Tuning an antibody against ribosomal protein uL24

The surface this antibody covered was a group of short strands and the loops around them, rich in arginine and lysine, with a few hydrophobic side chains in between. It belongs to the large ribosomal subunit protein uL24 from Acidobacteriota. Every statement here about structure or binding came from prediction, and none from experiment.

The target sequence: MRLRKNDLVEVIAGRDKGRRGRIIKVLPEAGRVIVQGVGFVKRHTRPNPQRNIKGGIAEREAPIHVSNVMIVSPDDDKRTRIGSKILPDGRKVRVGRRGSEVLDK

The starting antibody Fv: VH: EVQLVESGGGLVQPGGSLRLSCAASGFTSDNDDVHWVRQAPGKGLEWVASINLNNGLTYYADSVKGRFTISADTSKNTAYLQMNSLRAEDTAVYYCARYILGSDDDGYYRIDYWGQGTLVTVSS VL: DIQMTQSPSSLSASVGDRVTITCRASQSIYGSFAWYQQKPGKAPKLLIYSISTLQSGVPSRFSGSRSGTDFTLTISSLQPEDFATYYCQQIDYTTQLYTFGQGTKVEIK

Predicted structure:
Amino acid sequence: MRLRKNDLVEVIAGRDKGRRGRIIKVLPEAGRVIVQGVGFVKRHTRPNPQRNIKGGIAEREAPIHVSNVMIVSPDDDKRTRIGSKILPDGRKVRVGRRGSEVLDK
Amino acid sequence: EVQLVESGGGLVQPGGSLRLSCAASGFTSDNDDVHWVRQAPGKGLEWVASINLNNGLTYYADSVKGRFTISADTSKNTAYLQMNSLRAEDTAVYYCARYILGSDDDGYYRIDYWGQGTLVTVSS
Amino acid sequence: DIQMTQSPSSLSASVGDRVTITCRASQSIYGSFAWYQQKPGKAPKLLIYSISTLQSGVPSRFSGSRSGTDFTLTISSLQPEDFATYYCQQIDYTTQLYTFGQGTKVEIK
Repeated sequence: MRLRKNDLVEVIAGRDKGRRGRIIKVLPEAGRVIVQGVGFVKRHTRPNPQRNIKGGIAEREAPIHVSNVMIVSPDDDKRTRIGSKILPDGRKVRVGRRGSEVLDK
Repeated sequence: EVQLVESGGGLVQPGGSLRLSCAASGFTSDNDDVHWVRQAPGKGLEWVASINLNNGLTYYADSVKGRFTISADTSKNTAYLQMNSLRAEDTAVYYCARYILGSDDDGYYRIDYWGQGTLVTVSS
Repeated sequence: DIQMTQSPSSLSASVGDRVTITCRASQSIYGSFAWYQQKPGKAPKLLIYSISTLQSGVPSRFSGSRSGTDFTLTISSLQPEDFATYYCQQIDYTTQLYTFGQGTKVEIK
């Protein structure tokens, strides 16, 4: 999975197309992510007093497939596909499709 | 566990510059955002700027855009606010905060850490 | 540009009172809402995020809700430690910008 938690992504398909949000969880085995503000569904929520959760029906973000989102590049604030590159110091980093922008800090 | 300490405040004349620092101690992750929030004496909170430590994206309130620059050095666990072209209305206590977003089986959650604040006074 | 109007600016209440504080957004937004408590000389403390989710360790007498563009913080039975200033915060998911309300000072009657 090349997407990481806290990446800013843009939704590229479906009902939330064009919306942006931060990845709050990566689900690698399913090829899915949970994106803040995206893909709300109604769910039965069990009570959890330790977390101050009362239970009942609530709306919250559902997992969405990674093929439906693209990372936003810090260089130009535009969505991009992810490649990889090895820096001179030996680190492997993610890069944007336009060839030279590093997506990792 | 995580502690934030701001520094670099002081008295400066209009048009001057200051650099604020926010040093973190304890464990921090690449997923943190750092925010600067200011509070003028006797007034409310005003969000100033943020940086996404994962990808370096920065965001600014209109009141400071073009004059302030937020940055971070993750190897030193420190964020900075470079303040240029200071004005009297920039006088405030400046807080740094780290916002963490997470998710578990019960949903997502947010954790905030805040420093104690550092006073900036812009006066002739 | 989205404006936040927090009301009232101050209120006086007694221990045991039900207190309601409202923030009104000038328009509907793609984002979320948080509530903070601040005591004199201290940094703000997060009480509620995502409109209605209580932060860990926050007493259950605090609650948050939304009706349209009105966001409400309620303290069901005011306690001595609740005398403080309260701020709402709007979070815009697209722009990643944050906006605080003007604050509500809750004072002892």

Residues are numbered sequentially along each chain, not by an antibody numbering scheme. Antibody residues are marked VH or VL.

In the starting model, CDR-H1 and CDR-H2 gathered around target N6, and VH D33 formed a salt bridge with target R22. CDR-H3 lay over target I24 and reached toward R51 and R60. CDR-L1 and CDR-L3 covered target R19, Q36 and G37, while CDR-L2 met target N52. A script made each candidate by changing the current lead, the best design up to that point, which at first was the starting antibody.

The first candidate combined VH N31→Y, S103→D and Y108→D. It was expected to be a much weaker binder. VH N31 had rested against target N6, VH S103 against target K25, and VH Y108 against target I24 and E61. The variant could not be placed with confidence, so its contacts were unknown. Aspartate at VH 108 would remove a ring from the isoleucine and bring a negative charge near the glutamate, a plausible but unisolated cause.

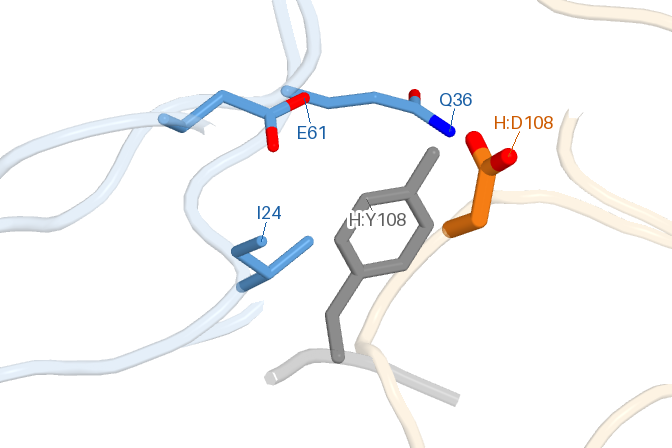
VH Y108→D, laid onto the earlier pose beside target I24, Q36 and E61, with the old side chain gray, the new one orange and target residues blue. Each close-up shows one of several predicted models, with close polar atoms joined by dashes; only those that persist from model to model count as bonds in the text.

With VH D104→N and VL Y30→Q, predicted binding was greatly reduced, and no dependable pose emerged. VH D104 had formed a salt bridge with target R51, which neutral asparagine cannot do. VL Y30, in CDR-L1, had packed against target R19 and G37 and hydrogen-bonded to the G37 backbone. Glutamine can still hydrogen-bond but has no ring to lay against that surface. Either loss could have mattered.

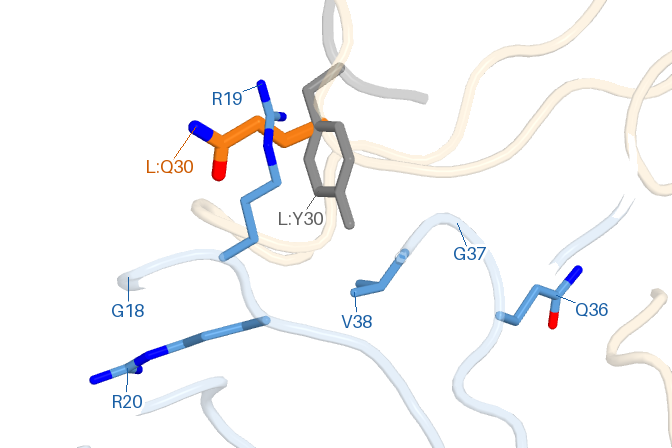
VL Y30→Q near target R19, R20, Q36 and G37.

Pairing VH Y108→D with VL Y30→S came out far behind in the prediction. The model no longer settled on an arrangement. Small polar residues had replaced the ring on target I24 and the ring on target R19, probably leaving both patches poorly covered.

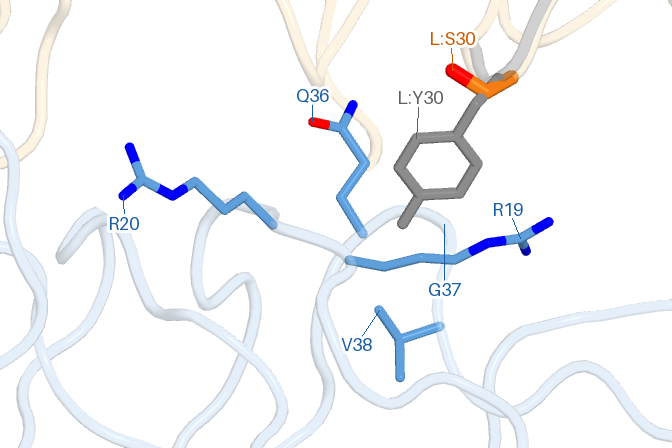
VL Y30→S, laid onto the earlier pose near target R19, R20 and G37.

Next came VH D30→N, VH Y59→Q and VL Y93→V. The modelled interaction got weaker, and the pose was uncertain. The two VH residues had only grazed target N6 and L8, respectively, whereas VL Y93 in CDR-L3 had packed on target Q36 and G37. That made the short valine the likeliest suspect, though it was never tested alone.

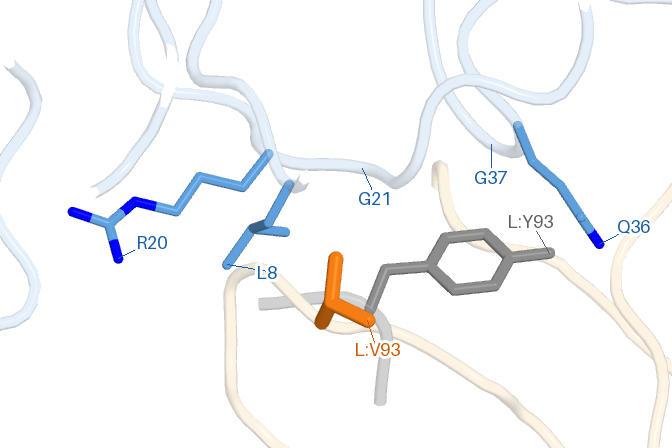
VL Y93→V beside target R20, Q36 and G37.

VH L101→Y with VL Q55→A left predicted binding essentially unchanged. VH L101 had packed on target I24 and made a backbone hydrogen bond to target K5, and VL Q55 had made one to target N52. In the variant, the tyrosine lay against target R19 and the alanine had no lasting contact. The antibody had adopted a different pose, so the tie said little about how either change suited the original one. The current lead stayed.

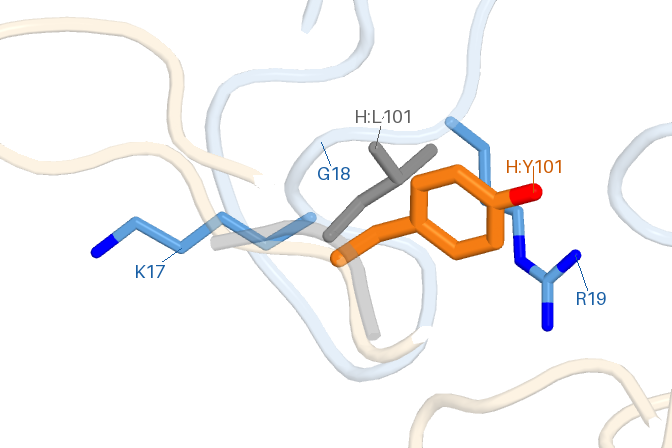
VH L101→Y near target K17, G18 and R19, with the old binder laid onto the new pose.

The combination of VH N54→Y, L101→R and S103→A was expected to reduce affinity sharply. VH N54 had sat against target N6 and shared a backbone hydrogen bond with target K105, VH L101 had covered target I24, and VH S103 had touched target K25. No trustworthy pose replaced this. Tyrosine may have crowded the first site, and arginine would put a positive charge near target K5.

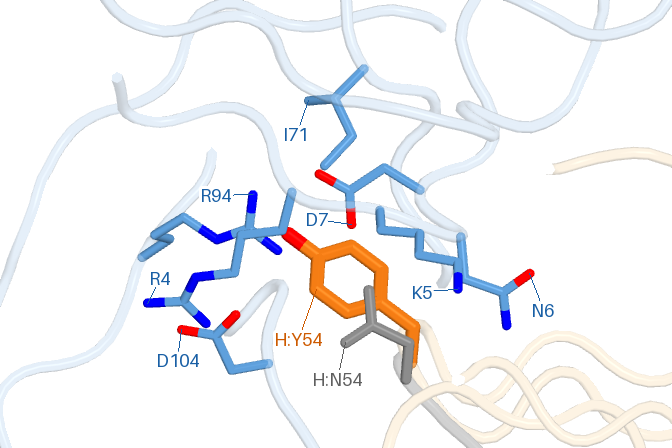
VH N54→Y, laid onto the earlier pose near target K5, N6 and D7.

VH I51→L together with VL Y30→K fell far behind in the prediction, with no clear placement. VH I51 had made no steady contact, so any effect there was probably indirect. Lysine at VL 30 would swap the ring on target R19 for a flexible chain of the same charge as the arginine, which could repel it.

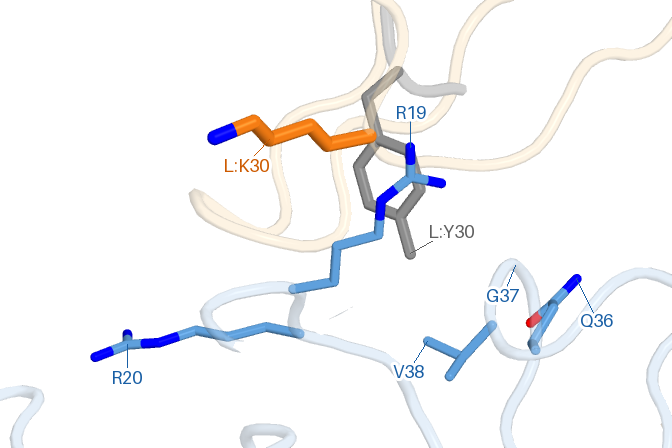
VL Y30→K beside target R19, R20 and G37.

After VH N55→D and G56→A in CDR-H2, the modelled interaction got much weaker and the pose became unreliable. VH N55 had only brushed target L8, V72, P74, L103 and K105, and VH G56 had brushed target K105. Such light contacts did not explain the result. Asparagine and glycine often support tight turns, so the loop's shape may have suffered.

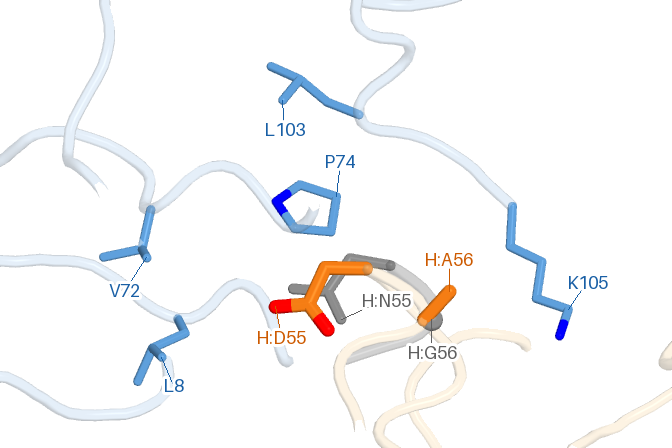
VH N55→D and G56→A, laid onto the earlier pose near target L8, P74, L103 and K105.

A candidate carrying VH G56→A and Y108→H was expected to be a weaker binder. It too lacked a convincing pose. Histidine keeps a ring at VH 108, but a smaller, more polar one that may cover target I24 less well than tyrosine. The glycine change could equally have been responsible.

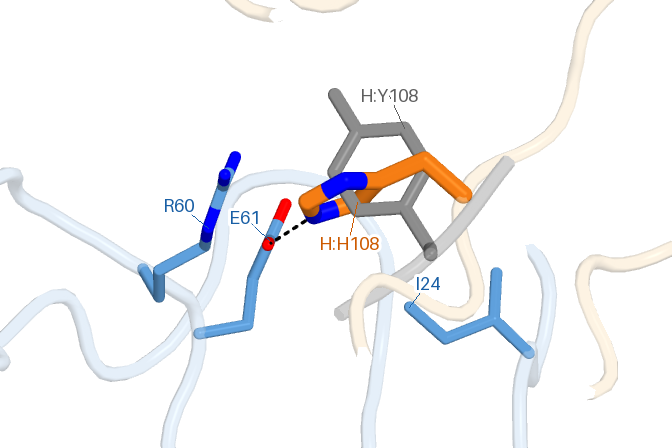
VH Y108→H beside target I24, R60 and E61.

With VH Y109→R, VL Y30→H and VL S56→Q, predicted binding was improved. VL H30 kept the packing on target R19 and G37, and hydrogen-bonded to the backbone of target R20 instead of G37. VH 109 had grazed target R51 and VL 56 had grazed target Q50 and N52, but neither new residue held a steady contact. Nearby, VH S103 took over from VH L101 on target I24. Unlike glutamine, serine or lysine, histidine preserved a flat ring at VL 30, which may be why it fitted, although the gain could not be assigned to it. All three changes entered the current lead.

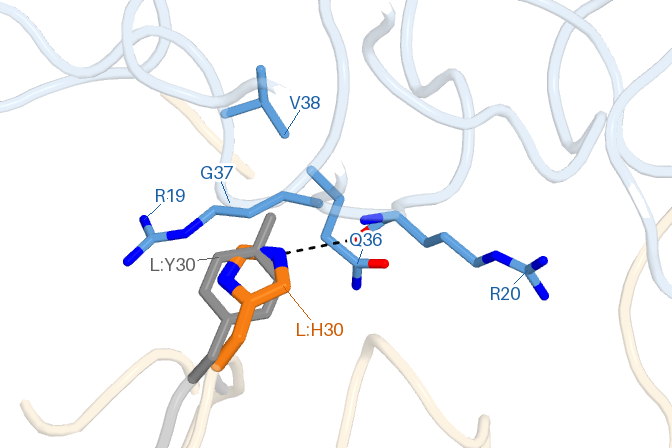
VL Y30→H beside target R19, R20 and G37.

On that background, VH L53→Q and D104→E were expected to reduce affinity greatly. VH L53 had scarcely reached target K105, and VH D104 was now making a backbone hydrogen bond to target R60. The variant had no reliable pose, and the old contacts offered little explanation, since glutamate keeps both the charge and the backbone.

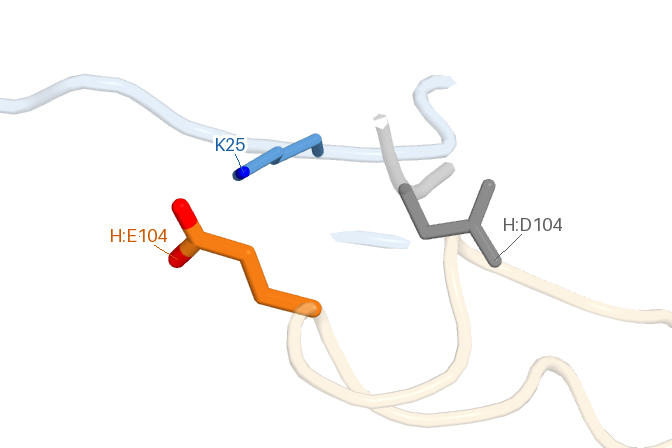
VH D104→E, laid onto the earlier pose near target K25.

VH D33→P and Y108→N made the modelled interaction far weaker, leaving the pose unresolved. VH D33 had hydrogen-bonded to target N6 and paired with target R22. Proline can do neither with its side chain, and it also constrains the backbone. VH Y108 had been packing on target I24 and Q36 and hydrogen-bonding to Q36, a span probably beyond the shorter asparagine.

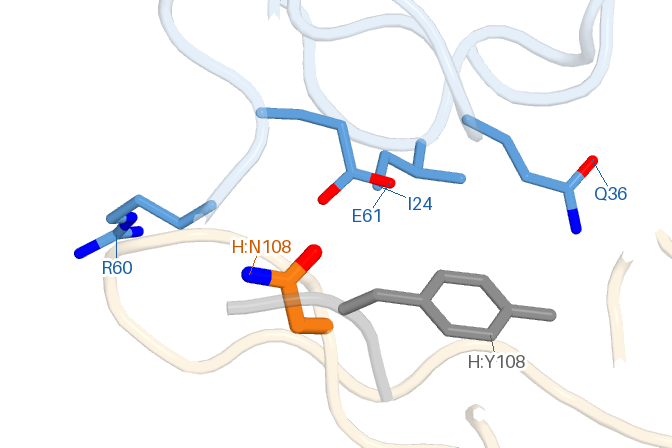
VH Y108→N, laid onto the earlier pose near target I24, Q36, R60 and E61.

The candidate with VH G107→D and VL H30→R was predicted to bind much more weakly, and could not be positioned with any certainty. VH G107 had only skimmed target R60. Arginine at VL 30 would give up the histidine ring and, like lysine earlier, set a positive charge against target R19 and R20.

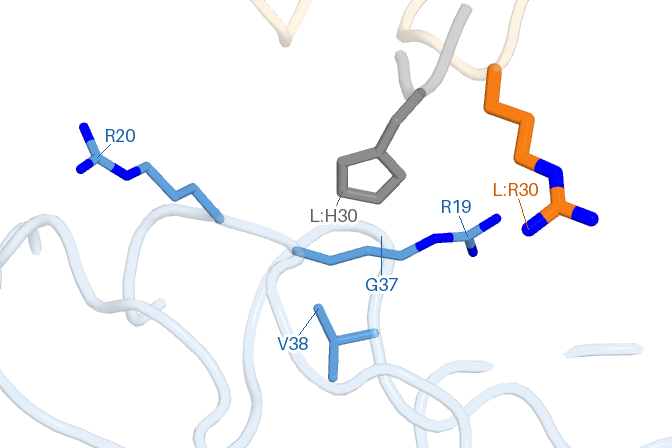
VL H30→R, laid onto the earlier pose near target R19, R20 and G37.

VH L57→W with VL L54→Y came out ahead in the prediction. In CDR-H2, the leucine had packed on target L8 and P74, and the tryptophan lay on S73 and P74. In CDR-L2, the leucine had by then lost steady contact, while the tyrosine packed along target Q50, R51 and N52. Broad rings suit both a proline and the flat ends of polar side chains, so either change could have helped. Both were carried forward.

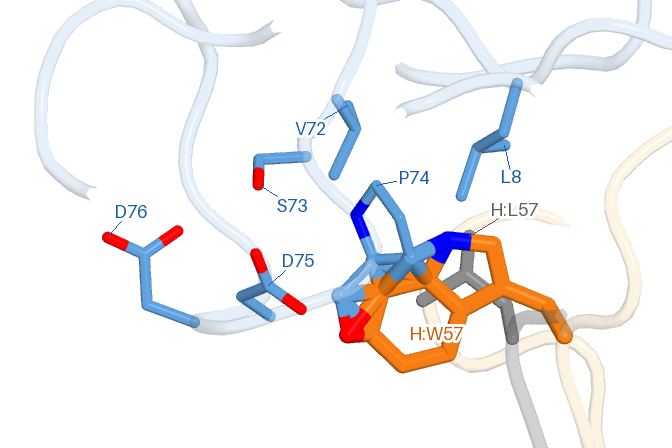
VH L57→W beside target L8, S73 and P74.

Predicted binding held about level after VH R109→Y and VL G31→Y. VH R109 had been packing on target R51 despite their like charges, and tyrosine kept the packing without that repulsion. VL 31 made no steady contact either way. Elsewhere, VL Y49 replaced VH Y108 in hydrogen-bonding to target Q36, VH Y108 gained packing on target E61, and VL V58 gained a backbone bond to target N52, while VH S103 left target I24 and K25. These shifts may have cancelled, and the current lead was kept.

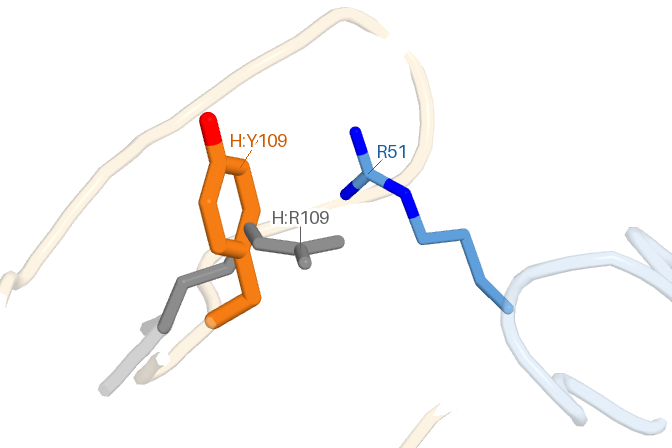
VH R109→Y beside target R51.

VL H30→Y, Y54→L and T94→S together reduced predicted binding. VL Y30 kept the histidine's contacts and added packing on target R20, and VL 94 still just touched target L8 and R20. The clearest local loss was at VL 54, where leucine no longer held target Q50, R51 and N52. VH D104 also lost a salt bridge with target R51 and VH S103 lost its packing, although VH Y108 gained contact with target E61. This suggested, without isolating it, that the tyrosine at VL 54 was useful.

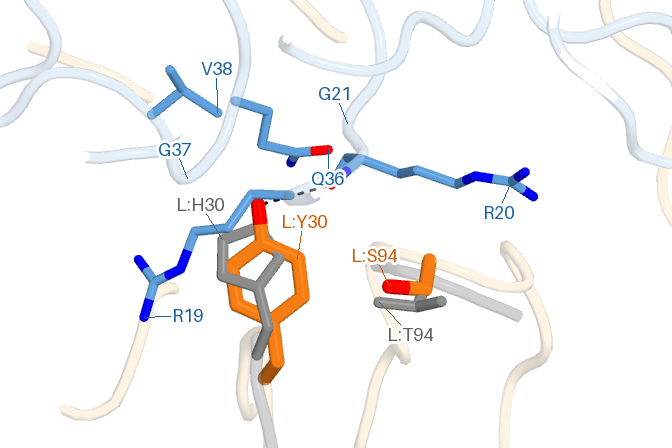
VL H30→Y and T94→S near target R19, R20, Q36 and G37.

Combining VH N55→D, VH D105→K and VL Y54→L gave what was expected to be a far weaker binder, with no credible pose. VH N55 and D105 had been making backbone hydrogen bonds to target K105 and R60, respectively. Lysine at VH 105 would reverse the charge beside that arginine, and the VL change again took the ring off the target's Q50 to N52 loop.

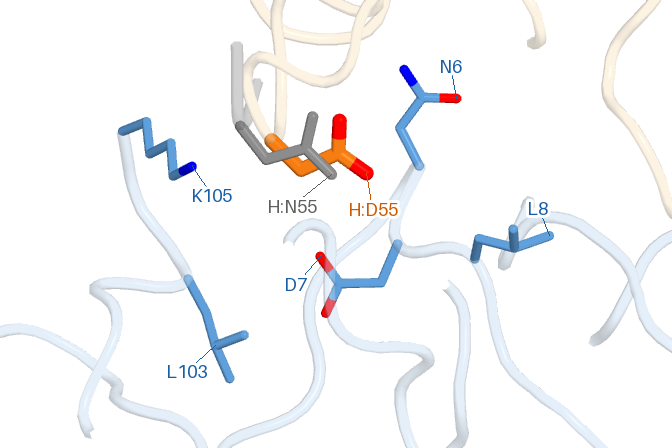
VH N55→D, laid onto the earlier pose near target N6, L8, L103 and K105.

VH D106→S and G107→D were expected to enhance affinity. The contacts did not explain why. VH D106 had hydrogen-bonded to target N48, formed a salt bridge with R51 and packed on I53, yet the serine and the new aspartate only grazed target R60. VH N52 gained packing on target N6, while VH N54 lost a bond to the target K5 backbone and VH S103 left target I24 and K25. Moving the charge along by one residue may have let CDR-H3 settle differently. The result also suggested that VH G107→D had been the lesser problem in its earlier pairing with VL H30→R. Both changes joined the current lead.

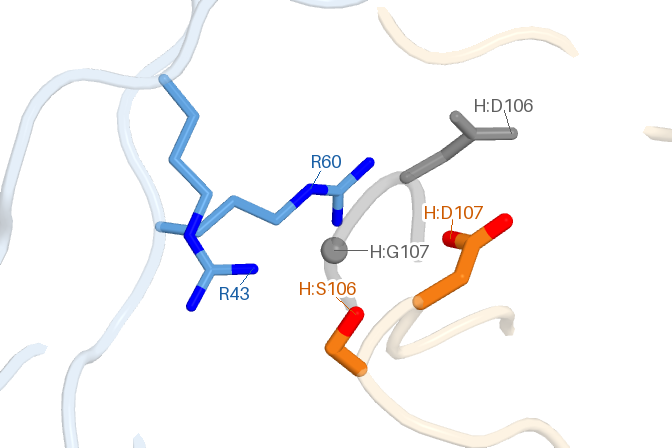
VH D106→S and G107→D near target R43 and R60, with the old binder laid onto the new pose.

That candidate was the best overall, far ahead of the start in predicted binding and with a confidently modelled interface. It carried VH L57→W, D106→S, G107→D and Y109→R, and VL Y30→H, L54→Y and S56→Q.

The final sequence: VH: EVQLVESGGGLVQPGGSLRLSCAASGFTSDNDDVHWVRQAPGKGLEWVASINLNNGWTYYADSVKGRFTISADTSKNTAYLQMNSLRAEDTAVYYCARYILGSDDSDYRRIDYWGQGTLVTVSS VL: DIQMTQSPSSLSASVGDRVTITCRASQSIHGSFAWYQQKPGKAPKLLIYSISTYQQGVPSRFSGSRSGTDFTLTISSLQPEDFATYYCQQIDYTTQLYTFGQGTKVEIK

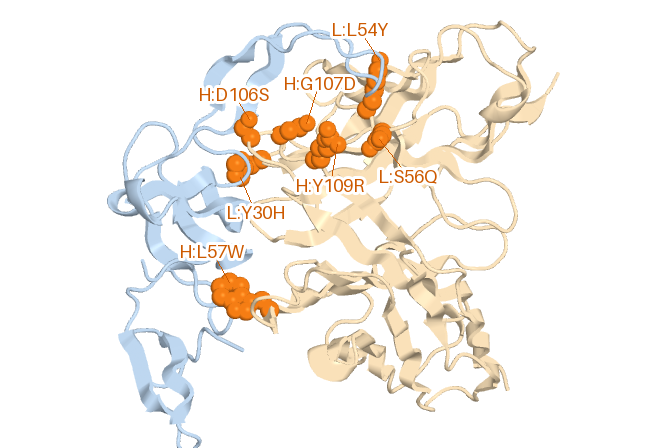
The whole final complex, with the target pale blue, the binder pale orange and side chains that differ from the start as orange spheres.

For this target, the predictions favored rings spread over several patches. In the final model, VH W57 covered target L8, I71 and P74, and VH Y108 covered target I24, I34 and R60, with VH L101 also on I24. VL Y54 lay on target N52 and K54, and VL Y93 on target Q36 and G37. At VL 30, histidine or tyrosine suited target R19 and G37. Polar contacts completed the site: acidic VH D33 paired with target R22, VH N55 hydrogen-bonded to the backbone of target N6 and K105, and VL Q96 to target Q36.

The predictions disfavored designs with smaller residues at VH 108, glutamine, serine or a positive charge at VL 30, a return to leucine at VL 54, or changes to VH N55 and G56. Charge matching alone was a poor guide on this basic surface, since the best design gave up a salt bridge and tolerated VH R109 near target R51. Because changes always came in groups, each of these preferences remains an inference.